Client: The target is the HTH-type transcriptional regulator CymR from Planctomycetia: MQIPARVHYACLAMLDLASQAGAGKPVALREITQRHGIPQPFLVQILQQLKAAGWVTSTRGAQGGYSLLVRPEQLSLLDIAQQIGCGDSGCGGGDDDTPEARVLRGVWEQASEAFREALAQTRLSDLAERCSEPSETMFYI

The starting nanobody, numbered sequentially along its chain, is: QVQLVESGGALVQPGGSLRLSCAASGFTISGLILRWYRQAPGKEREWVAGMSSYNDKTSYEDSVKGRFTISRDDARNTVYLQMNSLKPEDTAVYYCNVLDDKEYWGQGTQVTVSS

Here is the predicted structure of the unmutated complex.
């Protein structure tokens, strides 16, 4: 399974806002695009979806931007993936009545459940904490 | 019932100091984004200072950096803004802002810096 680009960018945007939340300042759209290389058309649409979910708010003006409205410990990667409309329902088309198709569907259902459980166990706050720790591999050149 | 009540606004001379308080009730400020905004007459409300009680990082608008300090007291469920070296351009109504399941605002407290 691959993570859709929209889900990845949404998770990056939410993680950026969680990481910058410590500073307490609204985060401008351009700051997010520049830090993470997220294409601006995608980010605009993603932030609208996250705002519709009630997870972010925006402030107008020269010092405006986006901020979290959800406590990072209360939001999982699964919540974000589901809000962005990432269907992890299988792409297994065809007739379901053959014994072979039923067996294969069972395997895909188990894999899909494991995938969803992994995302559900990952809290936005846990990731934000991991990003604030010093890198062990950081070197001067 | 969520409520934010600011206090400590006053008339002070240039160079003076004030400490603003924002008492929260109906929720706990721990783990939330905490901010101060201000609105001068005839101007839009502007962000002044912020912190997350999640990791205690702070940030400030450039014109107040080094003069203002945001802090909190979790036991009193209160946010503070220590304002030093006050200038006439700091004259405004100061608002406490907290982000939880919604954006919450206090009613504001007036700060006037005039000789």
């Amino acid at each position: 399974m691959q993570i859709p680009a929209r889900v990845h960018y949404a998770c990056l945007a939410m993680l950026d806002l969680a990481s910058q939340a410590g500073a307490g300042k609204p985060v401008a759209l351009r700051e997010i695009t520049q830090r993470h290389g997220i294409p601006q058309p995608f980010l605009v649409q993603i932030l609208q979806q996250l705002k519709a979910a009630g997870w972010v708010t925006s402030t107008r003006g020269a010092q405006g931007g986006y901020s979290l409205l959800v406590r990072p410990e209360q939001l999982s990667l699964l919540d974000i993936a589901q809000q962005i409309g990432c269907g992890d329902s299988g792409c297994g088309g065809g007739d379901d009545d053959t014994p072979e198709a039923r067996v294969l569907r069972g395997v895909w259902e188990q894999a899909s459940e494991a995938f969803r459980e992994a995302l559900a166990q990952t809290r936005l706050s846990d990731l934000a904490e991991r990003c604030s720790e010093p890198s062990e591999t950081m070197f001067y050149i | 019932q969520v409520q934010l009540v600011e206090s400590g606004g006053a008339l002070v001379q240039p160079g003076g100091s004030l400490r603003l308080s924002c008492a929260a009730s109906g929720f706990t400020i721990s783990g939330l984004i905490l901010r101060w905004y201000r609105q001068a007459p005839g101007k839009e409300r502007e962000w002044v200072a912020g912190m997350s009680s999640y990791n205690d990082k702070t940030s400030y608008e450039d014109s107040v950096k080094g003069r203002f300090t945001i802090s909190r007291d979790d036991a009193r469920n209160t946010v503070y803004l220590q304002m030093n070296s006050l200038k006439p351009e700091d004259t405004a109504v100061y608002y406490c802002n907290v982000l939880d399941d919604k954006e919450y605002w206090g009613q504001g407290t007036q700060v006037t810096v005039s000789s």

Where do they meet?

Consultant: Mainly at the target's Ala21 to Pro26 stretch, its strand residue Thr57, and its Ser67 to Arg71 segment. All structures and outcomes here are computed, so experiments could tell a different story.

Client: Mutations are always in the nanobody, and the baseline is the best design so far. What about leucine 32 to phenylalanine, glycine 50 to methionine and leucine 99 to arginine?

Consultant: That mutant scores below the baseline. Leu32 in CDR1 rests against target Arg71, and Leu99 in CDR3 against target Thr57 and Leu69. Arginine may suit that partly greasy patch poorly, but the mutant has no reliable pose to confirm it.

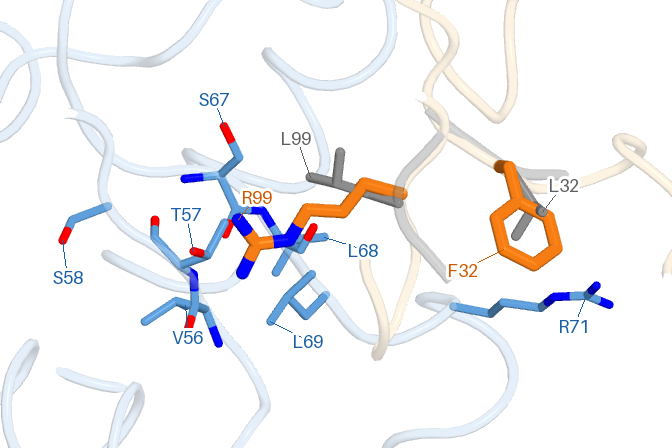
Leucine 99 to arginine and leucine 32 to phenylalanine, overlaid on the earlier pose near target Thr57, Leu69 and Arg71, with old side chains gray, new ones orange and target residues blue. The close-ups each come from a single predicted structure, whose polar contacts are dashed; the discussion ignores those that don't recur across predictions.

Client: Leucine 32 to tyrosine, isoleucine 33 to alanine and threonine 58 to proline?

Consultant: The modelled interaction gets weaker, and the placement is uncertain. Alanine may lose Ile33's contact with target Ala21, while proline could distort CDR2.

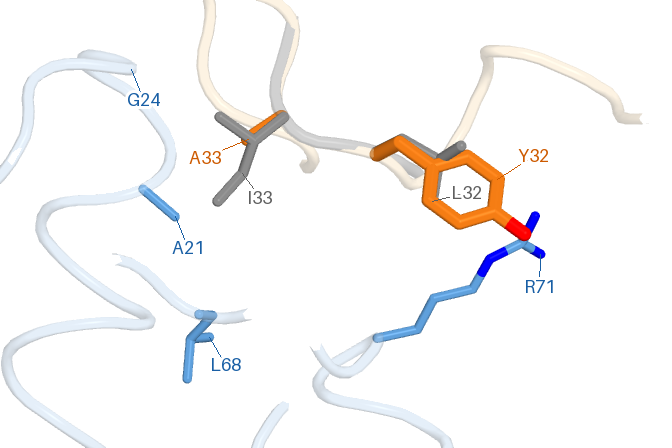
Isoleucine 33 to alanine and leucine 32 to tyrosine, overlaid on the earlier pose near target Ala21 and Arg71.

Client: Leucine 32 to tyrosine, isoleucine 33 to phenylalanine and aspartate 101 to glycine?

Consultant: Together they are predicted to strengthen binding and become the baseline. Tyr32 keeps the contact with target Arg71, while Phe33 trades target Ala21 for Gly22, Gly24 and Leu68. Asp101 only grazes target Leu69, whereas Gly101 forms a backbone hydrogen bond with it. Nanobody Met51 gains another with target Ala23, though a few contacts elsewhere go. Broader packing and backbone pairing plausibly share the credit.

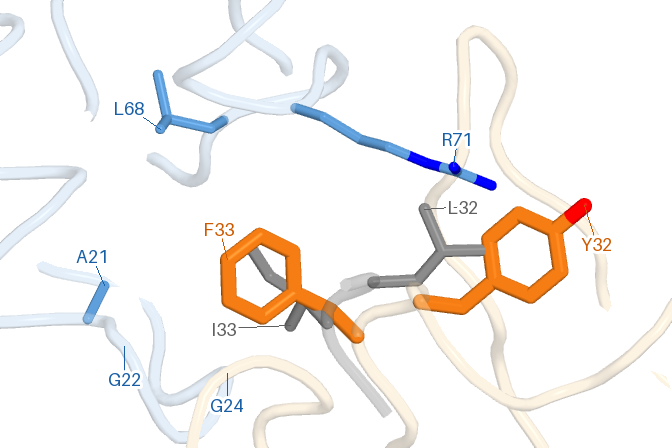
Isoleucine 33 to phenylalanine and leucine 32 to tyrosine, with target Gly22, Gly24, Leu68 and Arg71.

Client: Phenylalanine 33 to alanine, tyrosine 54 to phenylalanine and glycine 101 back to aspartate?

Consultant: This scores far below the baseline, with no dependable pose. It removes the Phe33 ring and the glycine paired with target Leu69, and alters the CDR2 residue touching target Pro72. Any of these could matter.

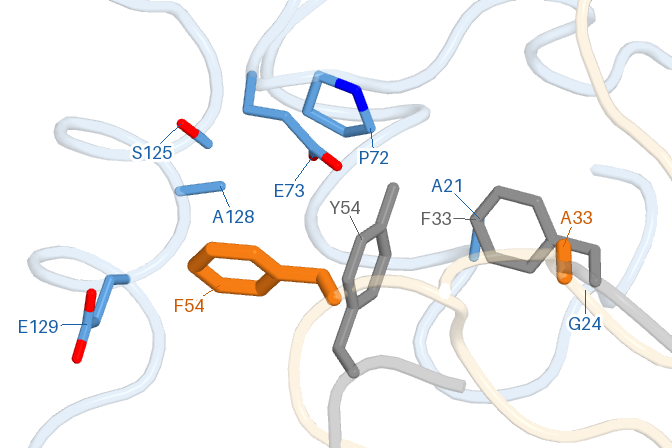
Tyrosine 54 to phenylalanine and phenylalanine 33 to alanine, with target Ala21, Gly24 and Pro72.

Client: Glycine 50 to threonine alone?

Consultant: Predicted binding weakens sharply. Gly50 in CDR2 just brushes target Ala23. The new arrangement is unresolved, but there may be no room for a side chain.

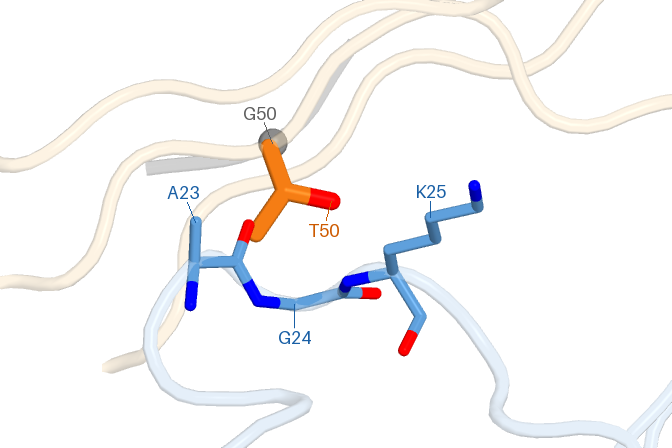
Glycine 50 to threonine, overlaid on the earlier pose near target Ala23, Gly24 and Lys25.

Client: Serine 52 to aspartate?

Consultant: The modelled interaction gets much stronger, making this the baseline. The contacts explain little: Ser52 in CDR2 hydrogen-bonds to the backbone of target Gly22, while Asp52 scarcely reaches Ala23. Nanobody Tyr32 gains target Leu68, and Tyr54 leaves target Pro72. Attraction to the target's nearby Arg71 is one possibility.

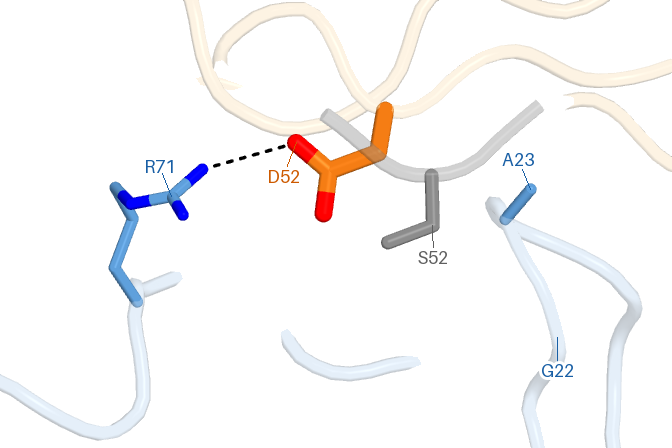
Serine 52 to aspartate, with target Gly22, Ala23 and Arg71.

Client: Phenylalanine 33 to serine, aspartate 52 back to serine and tyrosine 54 to isoleucine?

Consultant: The mutant scores well below the baseline and cannot be placed reliably. It gives up the helpful aspartate and the ring against target Ala23 and Gly24, either of which could be costly.

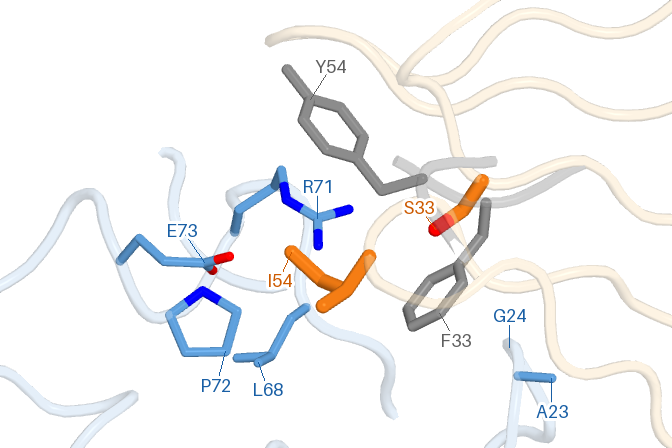
Tyrosine 54 to isoleucine and phenylalanine 33 to serine, overlaid on the earlier pose near target Ala23, Gly24 and Arg71.

Client: Phenylalanine 33 to histidine, leucine 99 to threonine and glutamate 103 to asparagine?

Consultant: They are predicted to weaken binding greatly, leaving the pose uncertain. Two hydrophobic contact residues turn more polar, and asparagine may be too short for Glu103's hydrogen bond to target Thr57.

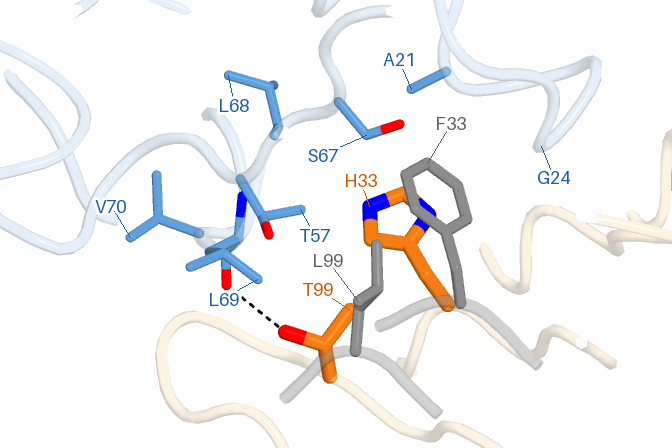
Leucine 99 to threonine and phenylalanine 33 to histidine, with target Gly24, Thr57 and Leu69.

Client: Phenylalanine 33 to threonine, arginine 35 to glutamine and glycine 50 to leucine?

Consultant: The modelled interaction becomes far weaker, with no clear docking. Arg35 hydrogen-bonds to target Ser67 and the Gly24 backbone, a span glutamine may not cover. The lost ring or added bulk at 50 could also be responsible.

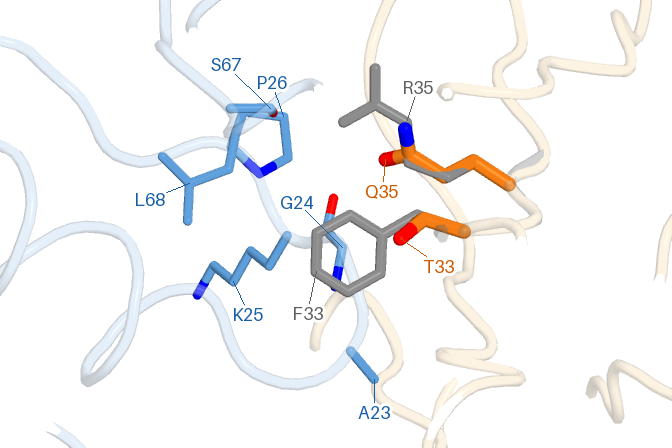
Phenylalanine 33 to threonine and arginine 35 to glutamine, overlaid on the earlier pose near target Gly24 and Ser67.

Client: Phenylalanine 33 to methionine, glycine 50 to leucine and serine 59 to glutamine?

Consultant: This lands far below the baseline, without a trustworthy pose. All three positions face the target's Gly22 to Gly24 loop, where Ser59 makes a hydrogen bond. Larger residues at 50 and 59 may crowd it.

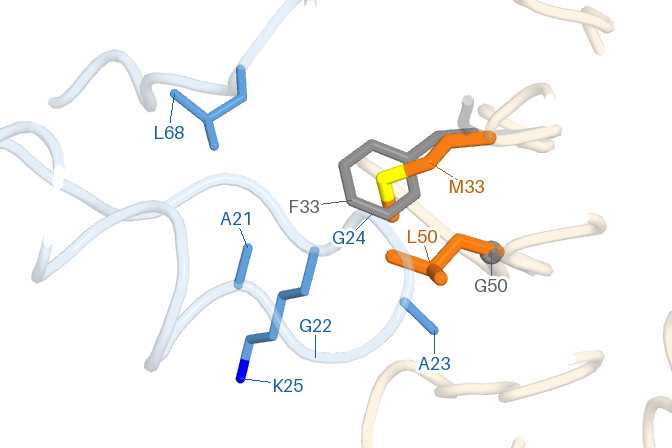
Phenylalanine 33 to methionine and glycine 50 to leucine, overlaid on the earlier pose near target Gly22, Ala23 and Gly24.

Client: Tyrosine 32 to glutamine?

Consultant: That alone is predicted to weaken binding greatly. Tyr32 lies against target Leu68, Val70, Arg71 and Pro72. Glutamine yields no settled pose, presumably lacking the nonpolar surface to cover them.

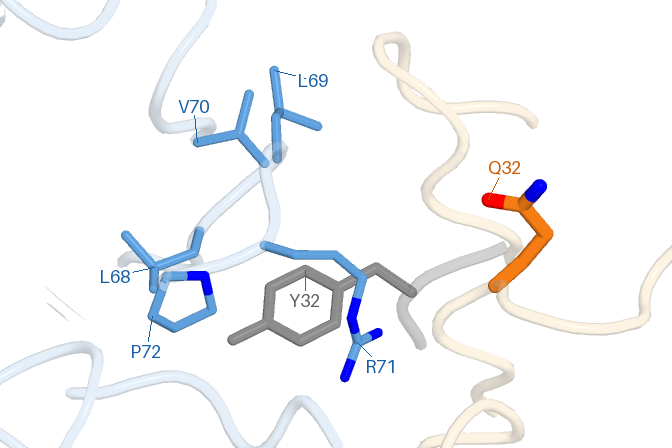
Tyrosine 32 to glutamine, with target Leu68, Val70, Arg71 and Pro72.

Client: Tyrosine 32 to tryptophan, aspartate 52 to tryptophan and tyrosine 54 to phenylalanine?

Consultant: The mutant scores far lower, and its position is doubtful. Two bulky rings may overfill the space near target Arg71, and the negative charge at 52 disappears.

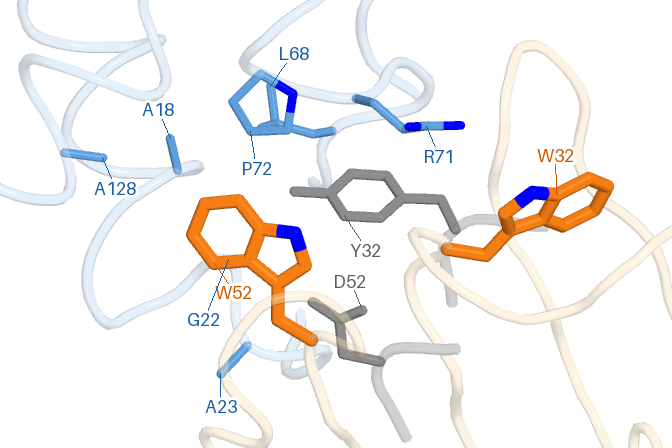
Aspartate 52 to tryptophan and tyrosine 32 to tryptophan, with target Ala23, Leu68 and Arg71.

Client: Leucine 34 to alanine, tyrosine 54 to lysine and serine 59 to glycine?

Consultant: This scores above the baseline and replaces it. Tyr54 only skims target Arg71, whereas Lys54 lies along it and forms a salt bridge with target Glu73. Position 34 has no steady contact either way, and Gly59 gives up the bond to target Gly22. Nanobody Phe33 adds target Ala21 and Gly22, Tyr32 trades Pro72 for Leu69, and Leu99 loses its contacts. The salt bridge is a plausible contributor, though it is not isolated.

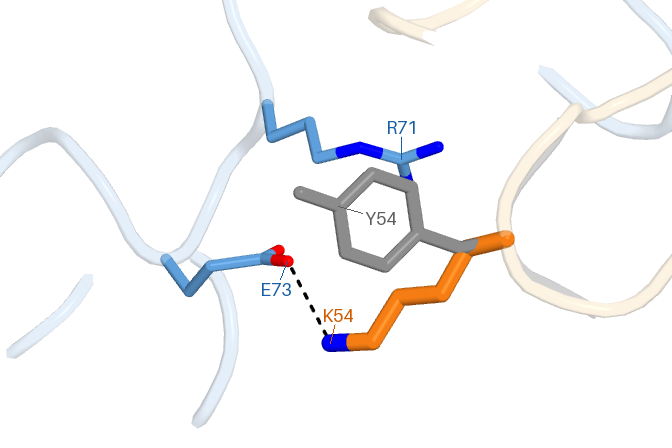
Tyrosine 54 to lysine, with target Arg71 and Glu73.

Client: Tyrosine 32 to alanine, lysine 54 to phenylalanine and aspartate 100 to glutamine?

Consultant: The modelled interaction gets much weaker. Ala32 loses all steady contact with target Leu68 through Arg71. Phe54 still touches target Arg71 but cannot pair with Glu73, and position 100 still only grazes target Leu69. Nanobody Phe33 and Trp47 also lose contacts with target Gly24. Leu99 regains its packing, apparently too little to compensate.

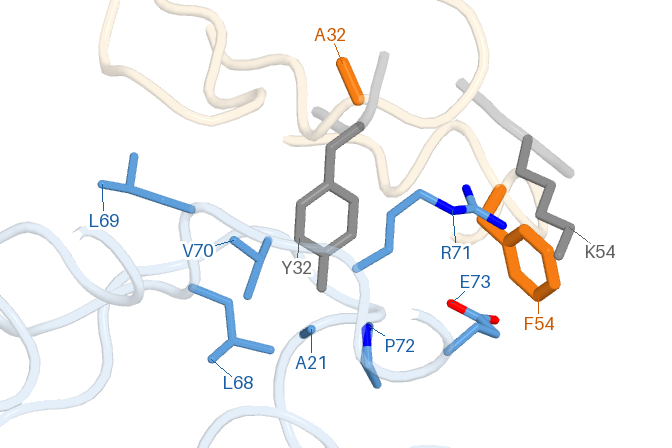
Tyrosine 32 to alanine and lysine 54 to phenylalanine, with target Leu68, Arg71 and Glu73.

Client: Phenylalanine 33 to tryptophan, glycine 101 to valine and glutamate 103 to methionine?

Consultant: Predicted binding falls steeply, and no convincing pose emerges. Tryptophan may be too large for the target's Ala21 to Gly24 stretch, valine may hinder backbone pairing with target Leu69, and methionine cannot replace glutamate's hydrogen bond to target Thr57.

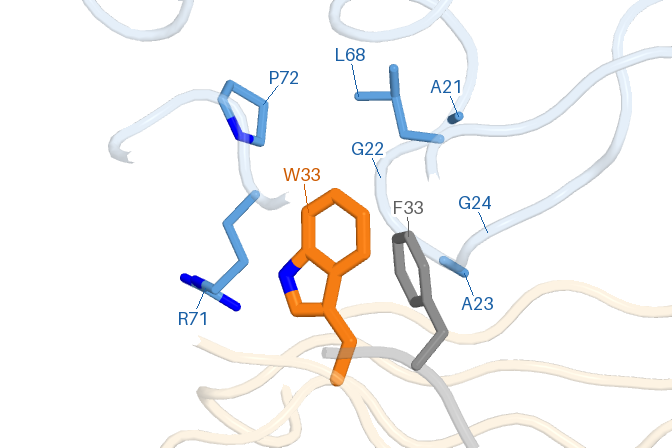
Phenylalanine 33 to tryptophan, with target Ala21, Gly22, Ala23 and Gly24.

Client: Which design comes out best overall?

Consultant: The one carrying Tyr32, Phe33, Ala34, Asp52, Lys54, Gly59 and Gly101. It scores far above the start, with a confidently predicted interface: QVQLVESGGALVQPGGSLRLSCAASGFTISGYFARWYRQAPGKEREWVAGMDSKNDKTGYEDSVKGRFTISRDDARNTVYLQMNSLKPEDTAVYYCNVLDGKEYWGQGTQVTVSS

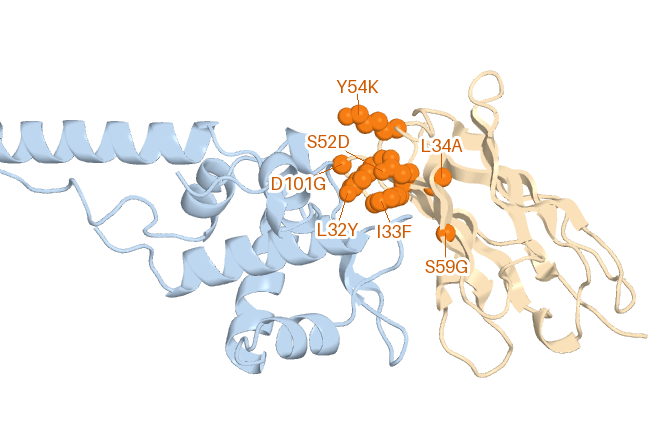
The final complex, with the target pale blue, the nanobody pale orange and side chains that differ from the start as orange spheres.

Client: What does this target want from a binder?

Consultant: The predictions favor tyrosine at nanobody position 32, against target Leu68 to Arg71, and phenylalanine at 33, against target Ala21 to Gly24, although 33 is never changed alone. They also favor complementary charges: in the final model, nanobody Asp52 forms a salt bridge with target Arg71, and Lys54 with target Glu73.

Hydrogen bonds complete the interface, from nanobody Arg35 to target Gly24 and Ser67, Trp47 to Gly24, and Glu103 to Thr57. Backbone pairing joins nanobody Met51 to target Ala23 and Gly101 to target Leu69.

The clearest things to avoid are giving Gly50 a side chain and swapping Tyr32 for a polar residue such as glutamine. Tryptophan at 32, 33 or 52 also looks unpromising, though that evidence comes only from combined mutations.